Predicted effects of mutations in a minibinder against a DUF4340 domain-containing protein

The target was a DUF4340 domain-containing protein from a Deltaproteobacteria bacterium.

Target sequence: MTWWRATAYLGLFIGLTAYYVASEPGSGGSAPATPPPHAFLGVTSASVRTVSVQRGAVTLEAVRDGERWRVERPANVHVPSDLVAALVEQLAELPAVEVVDEHGESAAQFGLEPPEAHVTFMLADGRSVGVALGARNPAQTAAYGRVDGTTRVVLLGLNVLYYENLLTQAARPSNG

Starting minibinder sequence, the first template: MIIKIIKKFLKFIQKIKEKMAKKIMKKLQKNKGGKNDEEVTKEFRKYRKFNKILEKLQIKLAKLLKKLEKKLK

Modelled complex:
């Protein structure tokens, strides 16, 4: 049996992870202050004032309250403010995204007709930006997404789905 | 062989992320009454940090896999 070799590969993974973490570009903040020209939504996290998340019949709406997020609807939902912030960050700070279907011809296969979930941001300037969320790609590294009013299907990081689902599950009535 | 190992490793990372998501989901559901807001916030911050690290690693490994598959063609 070659479990020793499996252990060696696991050790290499741990070493590569530690090396990657240790050699991460400095904590001096190399992220741009403005969105890149090819940013997915073209917005900043700071510009988002209201977040609406929908999955099926469940809807959660949160508003920015100073430096925190507060869930306004449904009432009495207890989620960390940082969870709402994480969803906003994940979508607003996405760099250029990969387009997988420019015409949206297979949107149903991607889980976008109807979408599995939908996230809407209301911005400080009064604009709204919506994103439909669909199924995961076969490699399980990304989820399919589509900006409202467009036909393109793009790949989004899976953390969008995780954060969205945490919010909608928290908003689900106990005996709905 | 190396490609197969990288593919297995990507699946392993995804499995870890899914376990972490289920764990934090259970903590959020247990806290629907709001009794443990501070504790749940701490747990979510840990979850968010690890989740970001794992996602970055997934992206790098996926890029490496793509390069290796090109070279073998």
């Amino acid at each position: 049996m070659t479990w020793w070799r499996a252990t060696a590969y696991l050790g290499l993974f741990i070493g590569l992870t530690a090396y990657y973490v240790a050699s991460e570009p400095g904590s001096g903040g190399s992220a741009p202050a403005t969105p890149p020209p090819h940013a997915f939504l073209g917005v900043t996290s700071a510009s988002v004032r209201t977040v609406s998340v929908q999955r099926g019949a469940v809807t959660l709406e949160a508003v920015r309250d100073g430096e925190r997020w507060r869930v306004e609807r449904p009432a009495n939902v207890h989620v960390p403010s940082d969870l709402v912030a994480a969803l906003v960050e994940q979508l607003a700070e996405l760099p250029a995204v990969e387009v997988v279907d420019e015409h949206g011809e297979s949107a149903a296969q991607f889980g976008l007709e109807p979408p599995e979930a939908h996230v809407t941001f209301m911005l400080a300037d009064g604009r709204s930006v919506g994103v439909a969320l669909g199924a995961r790609n076969p490699a399980q590294t990304a989820a399919y997404g589509r900006v409202d009013g467009t036909t393109r299907v793009v790949l989004l990081g899976l953390n969008v789905l995780y954060y969205e689902n945490l919010l909608t599950q928290a908003a689900r009535p106990s005996n709905g | 062989m190396i490609i197969k190992i990288i593919k297995k490793f990507l699946k392993f990372i995804q499995k870890i992320k899914e376990k972490m998501a289920k764990k934090i989901m259970k903590k959020l559901q247990k806290n629907k009454g709001g009794k443990n807001d501070e504790e749940v916030t701490k747990e979510f911050r840990k979850y968010r940090k690890f989740n970001k690290i794992l996602e970055k690693l997934q992206i790098k490994l996926a890029k490496l896999l793509k390069k290796l598959e090109k070279k073998l063609k």

Both the structures and the binding outcomes reported here were computed, by scoring interfaces that a model had generated, and nothing was measured in a laboratory.

The first trial tested the mutation Gln58 to Asp, in the binder's second helix. The variant's affinity probably stayed level with the template's, and the template was kept. Gln58 had no steady contact with the target, and neither did Asp58. Small changes appeared elsewhere: the binder's Gln14 lost a hydrogen bond to target Tyr162 and Lys17 lost one to target Asn159, while Glu18 settled against Tyr162. The level result probably reflects a side chain that took little part in the interface, before or after the change.

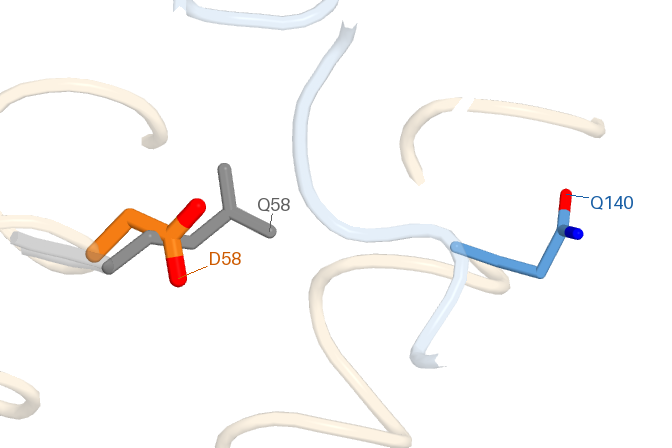
Close-up of Gln58 to Asp near target Gln140, with the old side chain in gray, the new one in orange and the target's residues in blue. Each close-up shows one of several predicted models, with close polar atoms joined by dashes; a bond that most other predictions lack is treated as absent in the text.

The second trial combined two mutations in the first helix, Phe9 to Gly and Ile13 to Met. The predicted outcome of the pair for engagement of the target was no change, so the template stayed as it was. Phe9 had rested on target Phe13, and Gly9, with no side chain, only grazed it. Position 13 had no steady contact with either residue. Elsewhere, the binder's Glu18 moved against Tyr162, and its Arg45 came near target Arg68, a pairing of like charges. The aromatic ring at position 9 was perhaps not contributing much, although the paired change cannot show what each mutation did alone.

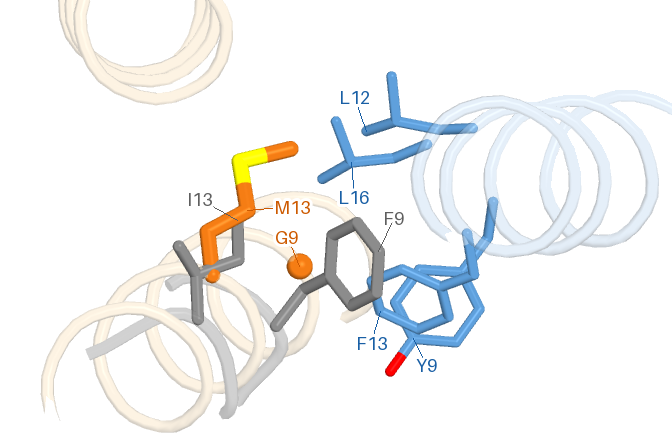
Close-up of Phe9 to Gly and Ile13 to Met, with target residues Tyr9, Leu12, Phe13 and Leu16.

The third trial tested Phe44 to Tyr, in the second helix. Predicted binding after this mutation was far weaker, and the template was retained. Phe44 had been surrounded by target Pro80, Asp82, Leu83, Ala86 and Tyr163. The model did not place Tyr44 reliably, so its new contacts cannot be described. The two side chains differ only by a hydroxyl group, and the likely problem is that this polar group suited a largely nonpolar pocket poorly.

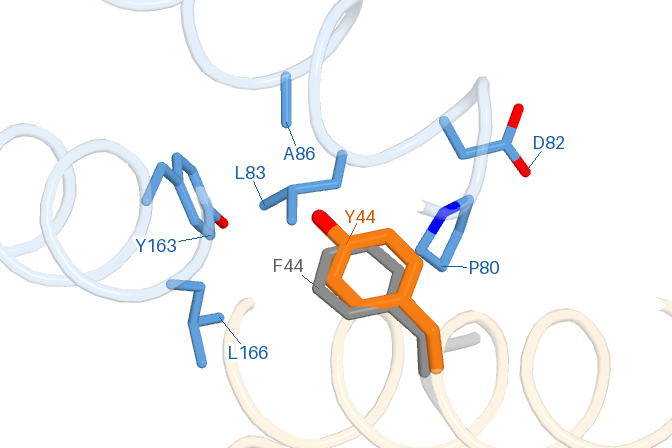
Close-up of Phe44 to Tyr, with target residues Pro80, Asp82, Leu83, Ala86, Tyr163 and Leu166.

The fourth trial tested Thr41 to Asp, near the start of the second helix. The variant's affinity probably rose above the template's, and it became the new template. Thr41 had made only slight contact with target Pro80, whereas Asp41 formed a salt bridge with target Arg68. The modelled pose also shifted. The binder's Glu55 came to lie against Gly157 and hydrogen-bonded to the backbone of Leu158, and Ile59 reached Val97, while Met25 lost its contact with Asn165. The new pairing of opposite charges offers a plausible reason for the gain, though the shift in pose may have contributed.

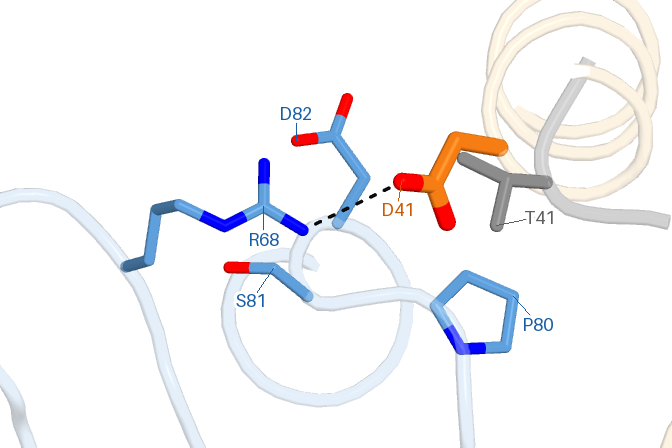
Close-up of Thr41 to Asp, with target residues Arg68, Pro80, Ser81 and Asp82.

The fifth trial tested Val40 to Asn, beside the position just described. The predicted outcome of this mutation for engagement of the target was a loss, and the template was kept. In the template, Val40 made only light contact with target Pro80, and Asn40 did much the same. The binder's Met25 regained its contact with Asn165. The contacts therefore do not account for the loss. One possibility is that a polar amide was less at ease beside proline than the nonpolar valine had been.

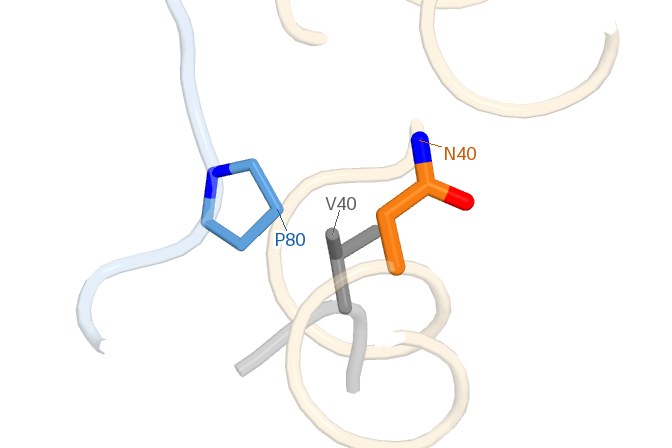
Close-up of Val40 to Asn, with target residue Pro80.

The sixth trial combined Gln29 to Leu in the first helix with Glu55 to Gln in the second. Predicted binding after the two mutations was stronger, and the double variant became the template. Gln29 had only brushed target Gln169, and Leu29 made similarly slight contact with Gln169 and Ala170. Gln55 kept every contact of Glu55: hydrogen bonds to the side chains of Gln90 and Asn159 and to the backbones of Leu158 and Asn159, with packing against Gly157 and Asn159. Elsewhere, the binder's Met25, Leu28 and Leu57 gained contacts with Asn165, Ala170 and Thr17 respectively. The uncharged amide may suit these polar neighbors at least as well as the acid did, but the trial cannot divide the gain between the two mutations.

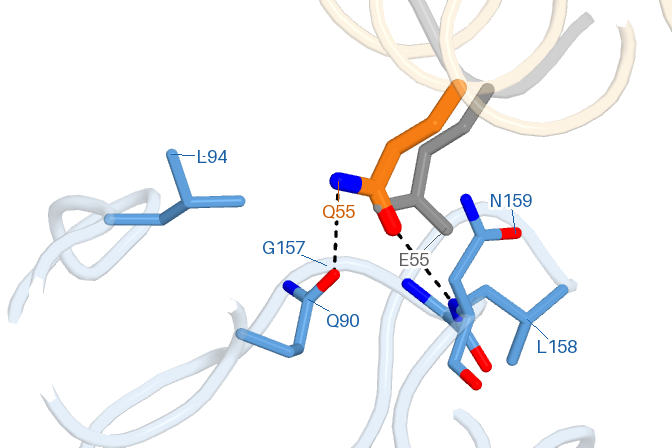
Close-up of Glu55 to Gln, with target residues Gln90, Leu94, Gly157, Leu158 and Asn159.

The seventh trial combined Ile13 to Thr and Glu18 to Arg, both in the first helix. The double variant's affinity probably sank below the template's, which was kept. Position 13 again had no steady contact, before or after. Glu18 had formed a salt bridge with target Arg136 and a hydrogen bond to Tyr162, and had lain against Tyr162; Arg18 kept only a light touch on Tyr162. The binder's Gln14 also lost its hydrogen bond to Tyr162, while contacts around Lys32 were rearranged. Replacing a negative side chain with a positive one removed the attraction to Arg136, which is the likelier source of the loss, although the two mutations were not tested separately.

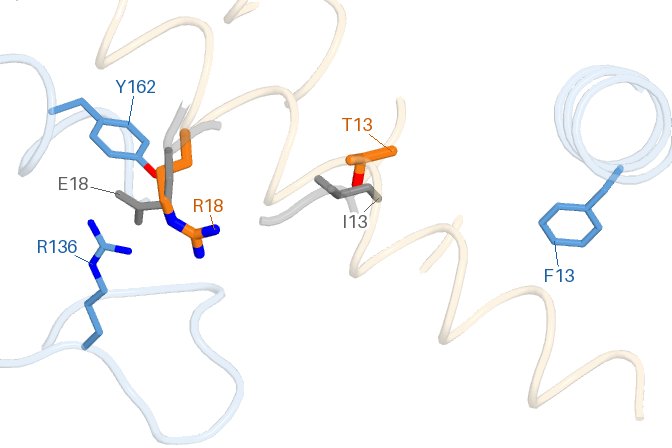
Close-up of Glu18 to Arg and Ile13 to Thr, with target residues Phe13, Arg136 and Tyr162.

The eighth trial tested Arg48 to Lys, in the second helix. The predicted outcome of this mutation for engagement of the target was a large loss, and the template was unchanged. Arg48 had formed salt bridges with both Asp82 and Glu89 of the target and lain against Ala86. Lys48 retained Ala86 and Glu89 but not the salt bridge with Asp82. The binder's Leu28 also lost its contact with Pro80. Both side chains are positively charged, but arginine's larger charged group is better able to engage two acids at once, which may explain part of the difference.

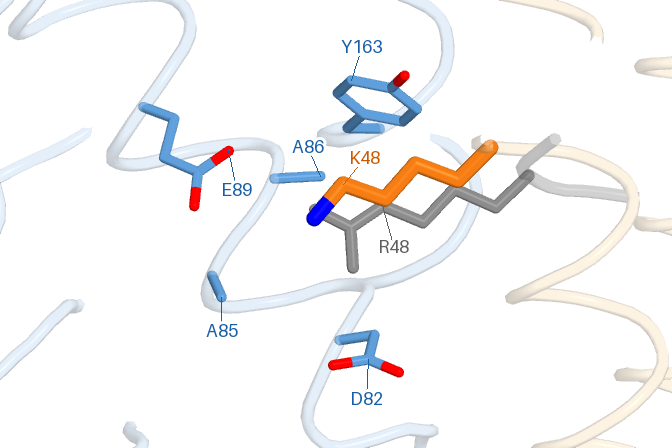
Close-up of Arg48 to Lys, with target residues Asp82, Ala85, Ala86, Glu89 and Tyr163.

The ninth trial combined Glu18 to Met in the first helix with Tyr47 to Val in the second. Predicted binding after the pair was far weaker, and the template was kept. Glu18 had held its salt bridge with target Arg136 and its contacts with Tyr162, and Tyr47 had lain against target Tyr163. Neither Met18 nor Val47 was placed reliably, so the new contacts remain unknown. The pair removed a negative charge facing Arg136 and an aromatic ring facing Tyr163; either loss could have mattered, and the trial does not separate them.

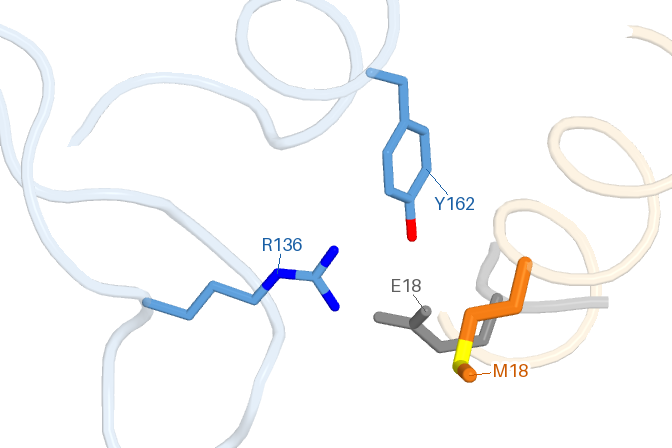
Close-up of Glu18 to Met, with target residues Arg136 and Tyr162.

The tenth trial tested Lys66 to Arg, toward the end of the second helix. The variant's affinity probably stayed level with the template's, and the template did not change. Lys66 had formed a salt bridge with target Glu98, and Arg66 formed the same one. The only other difference was that the binder's Lys60 lost a contact with Val21. Because the positive charge and its partner were both preserved, a level result is unsurprising.

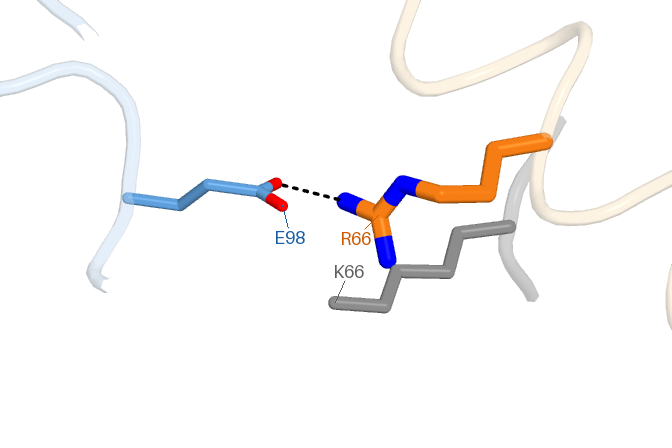
Close-up of Lys66 to Arg, with target residue Glu98.

The eleventh trial tested Ile24 to Arg, in the first helix. The predicted outcome of this mutation for engagement of the target was no change, and the template was kept. Ile24 had lain against target Leu166, and so did Arg24. Nearby, the binder's Leu28 exchanged Pro80 for Val79, and Lys32 lost hydrogen bonds to His78 and to the backbone of Ala170. The carbon chain of arginine can still cover a leucine, which may be why the added charge carried no evident penalty.

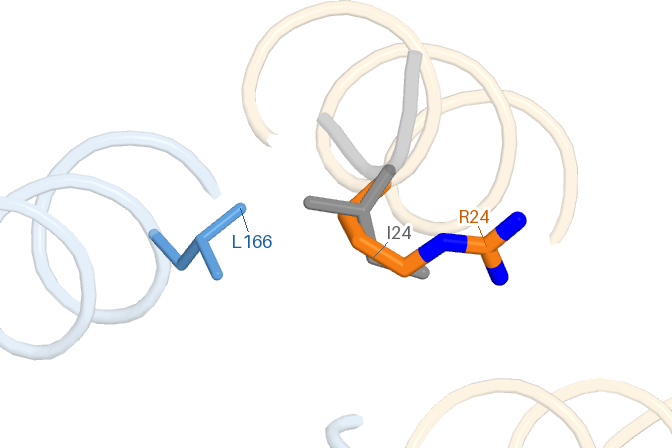
Close-up of Ile24 to Arg, with target residue Leu166.

The twelfth trial tested Lys52 to Asp, in the second helix. Predicted binding after this mutation was stronger, and the variant became the template. Lys52 had formed a salt bridge with target Glu89. Asp52 gave that up and sat near Glu89 with the same negative charge, but it gained hydrogen bonds to Asn159 and Tyr163. The binder's Phe9 also reached Leu12 and Leu16, and Leu28 reached Val79, whereas Arg48 lost its salt bridge with Asp82. The new hydrogen bonds may have outweighed the unfavorable charge pairing, a result that charge alone would not have suggested.

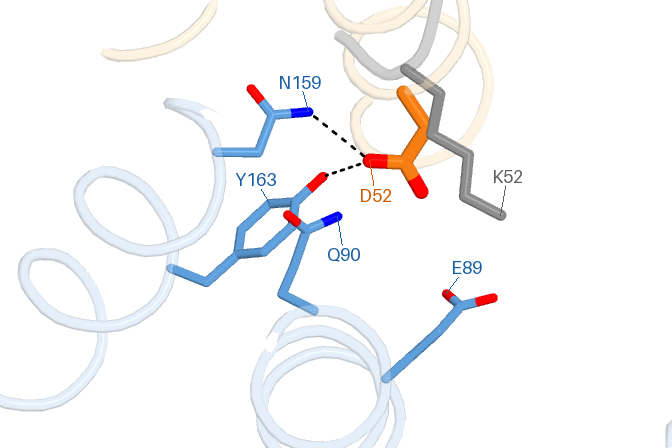
Close-up of Lys52 to Asp, with target residues Glu89, Gln90, Asn159 and Tyr163.

The thirteenth trial tested Tyr47 to Phe on its own. The variant's affinity probably sank far below the template's, which was retained. Tyr47 had lain against target Tyr163, while Phe47 touched Tyr163 and Leu166 only lightly. Elsewhere, the binder's Ala21 lost its contact with Tyr162, and Asp37 exchanged a hydrogen bond to His78 for simple packing. The mutation removed only a hydroxyl group, so that polar group probably mattered, even though no hydrogen bond from it appeared in the model.

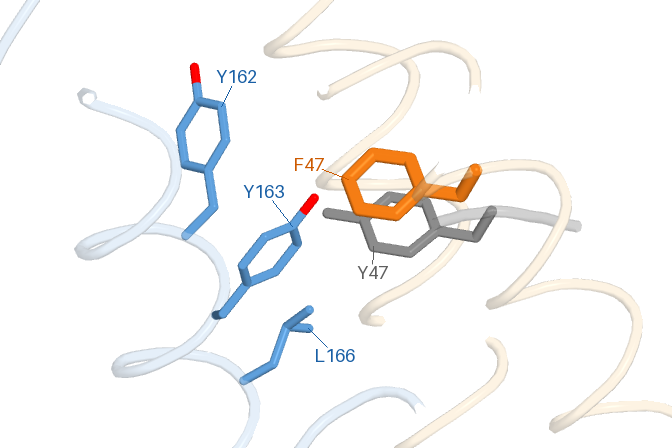
Close-up of Tyr47 to Phe, with target residues Tyr162, Tyr163 and Leu166.

The fourteenth trial tested Leu28 to Ile, in the first helix. The predicted outcome of this mutation for engagement of the target was no change, and the template stayed in place. Leu28 had touched Val79, Pro80, Leu166 and Ala170 of the target, and Ile28 kept only Pro80. The binder's Met25 lost Asn165, Asp41 lost Pro80, and Lys60 lost a salt bridge with Glu24, while Tyr47 gained Leu166. So many lost contacts would suggest a penalty, and the model offers no clear reason why none appeared.

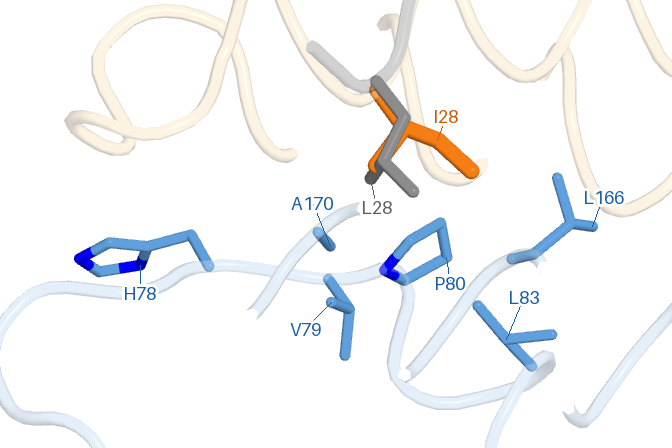
Close-up of Leu28 to Ile, with target residues His78, Val79, Pro80, Leu83, Leu166 and Ala170.

The fifteenth trial combined Lys17 to Met in the first helix with Tyr47 to Phe in the second. Predicted binding after the two mutations was weaker, and the template was kept. Lys17 had hydrogen-bonded to target Asn159 and lain against Tyr162; Met17 kept only the contact with Tyr162. This time Phe47 remained against Tyr163, as Tyr47 had been. The binder's Gln14 turned from Tyr162 to Gln140. Both mutations removed a polar group, which may be the common cause, but their separate shares are unknown.

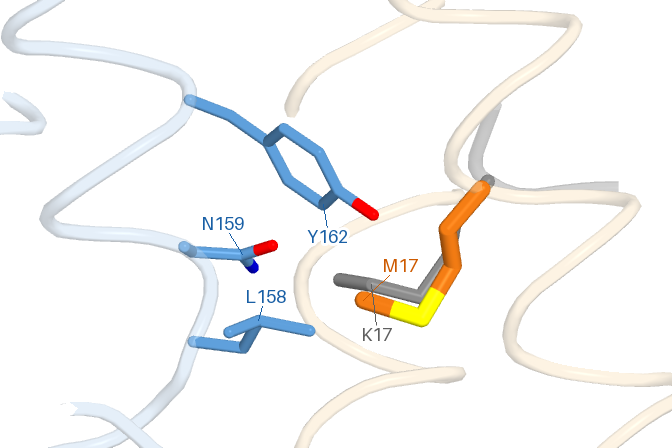
Close-up of Lys17 to Met, with target residues Leu158, Asn159 and Tyr162.

The sixteenth trial tested Phe9 to Ile, in the first helix. The variant's affinity probably stayed level with the template's, and the template was not replaced. Phe9 had lain against target Leu12, Phe13 and Leu16, whereas Ile9 made only slight contact with Leu12. The binder's Lys60 also lost its salt bridge with Glu24. The contact made by the larger aromatic ring was apparently worth little here.

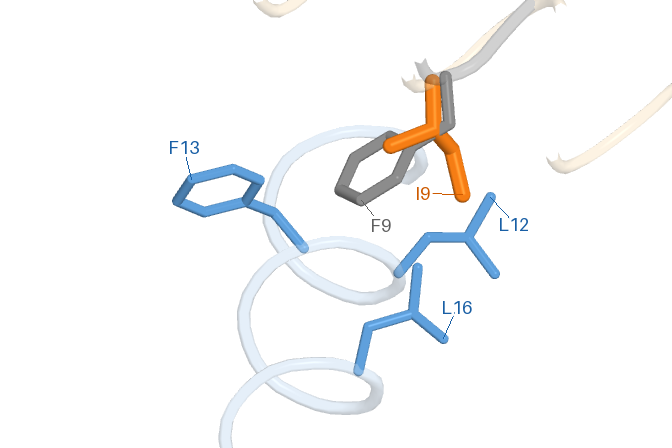
Close-up of Phe9 to Ile, with target residues Leu12, Phe13 and Leu16.

The best design overall was therefore the template set in the twelfth trial. It carried Gln29 to Leu, Thr41 to Asp, Lys52 to Asp and Glu55 to Gln, and was predicted to bind far better than the starting design.

Best design sequence: MIIKIIKKFLKFIQKIKEKMAKKIMKKLLKNKGGKNDEEVDKEFRKYRKFNDILQKLQIKLAKLLKKLEKKLK

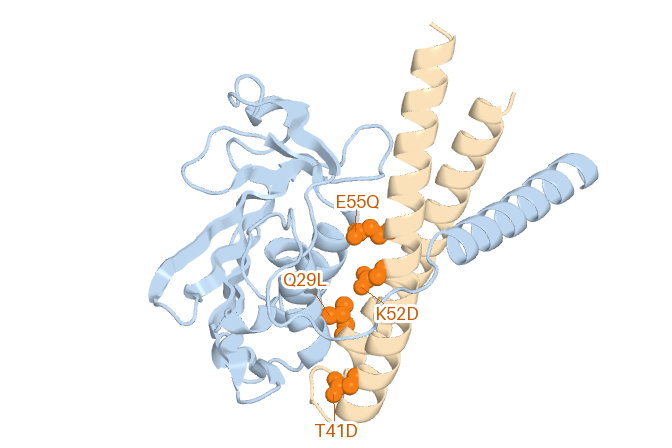
The whole final complex, with the target in pale blue, the binder in pale orange and the side chains that differ from the start shown as orange spheres.

Taken together, the predictions favor a binder whose second helix carries most of the demanding positions. Position 44 called for phenylalanine, set among target Pro80, Leu83, Ala86 and Tyr163, and even an added hydroxyl was heavily penalized. Position 47 called for tyrosine against Tyr163; phenylalanine was worse both alone and in combination. Position 48 favored arginine over lysine, near Asp82 and Glu89. At position 40, valine was preferred to asparagine beside Pro80.

Charge and hydrogen bonding were best matched to each neighbor. The predictions favored an acid at position 41, facing Arg68, and an acid at position 52, where hydrogen bonds to Asn159 and Tyr163 accompanied the gain despite nearby Glu89. Glutamine at position 55 suited the polar surface around Gln90 and Asn159, although its benefit was never separated from that of leucine at position 29. In the first helix, glutamate at position 18 appeared valuable opposite Arg136, and lysine at position 17 may help through Asn159, but both were replaced only alongside other mutations.

Other positions were more forgiving. Position 9 tolerated isoleucine, and glycine in a paired change; position 24 tolerated arginine, position 28 isoleucine, position 58 aspartate, and position 66 either basic residue opposite Glu98. The predictions advise against adding polarity at position 44, removing the hydroxyl at position 47, or placing a positive charge opposite Arg136.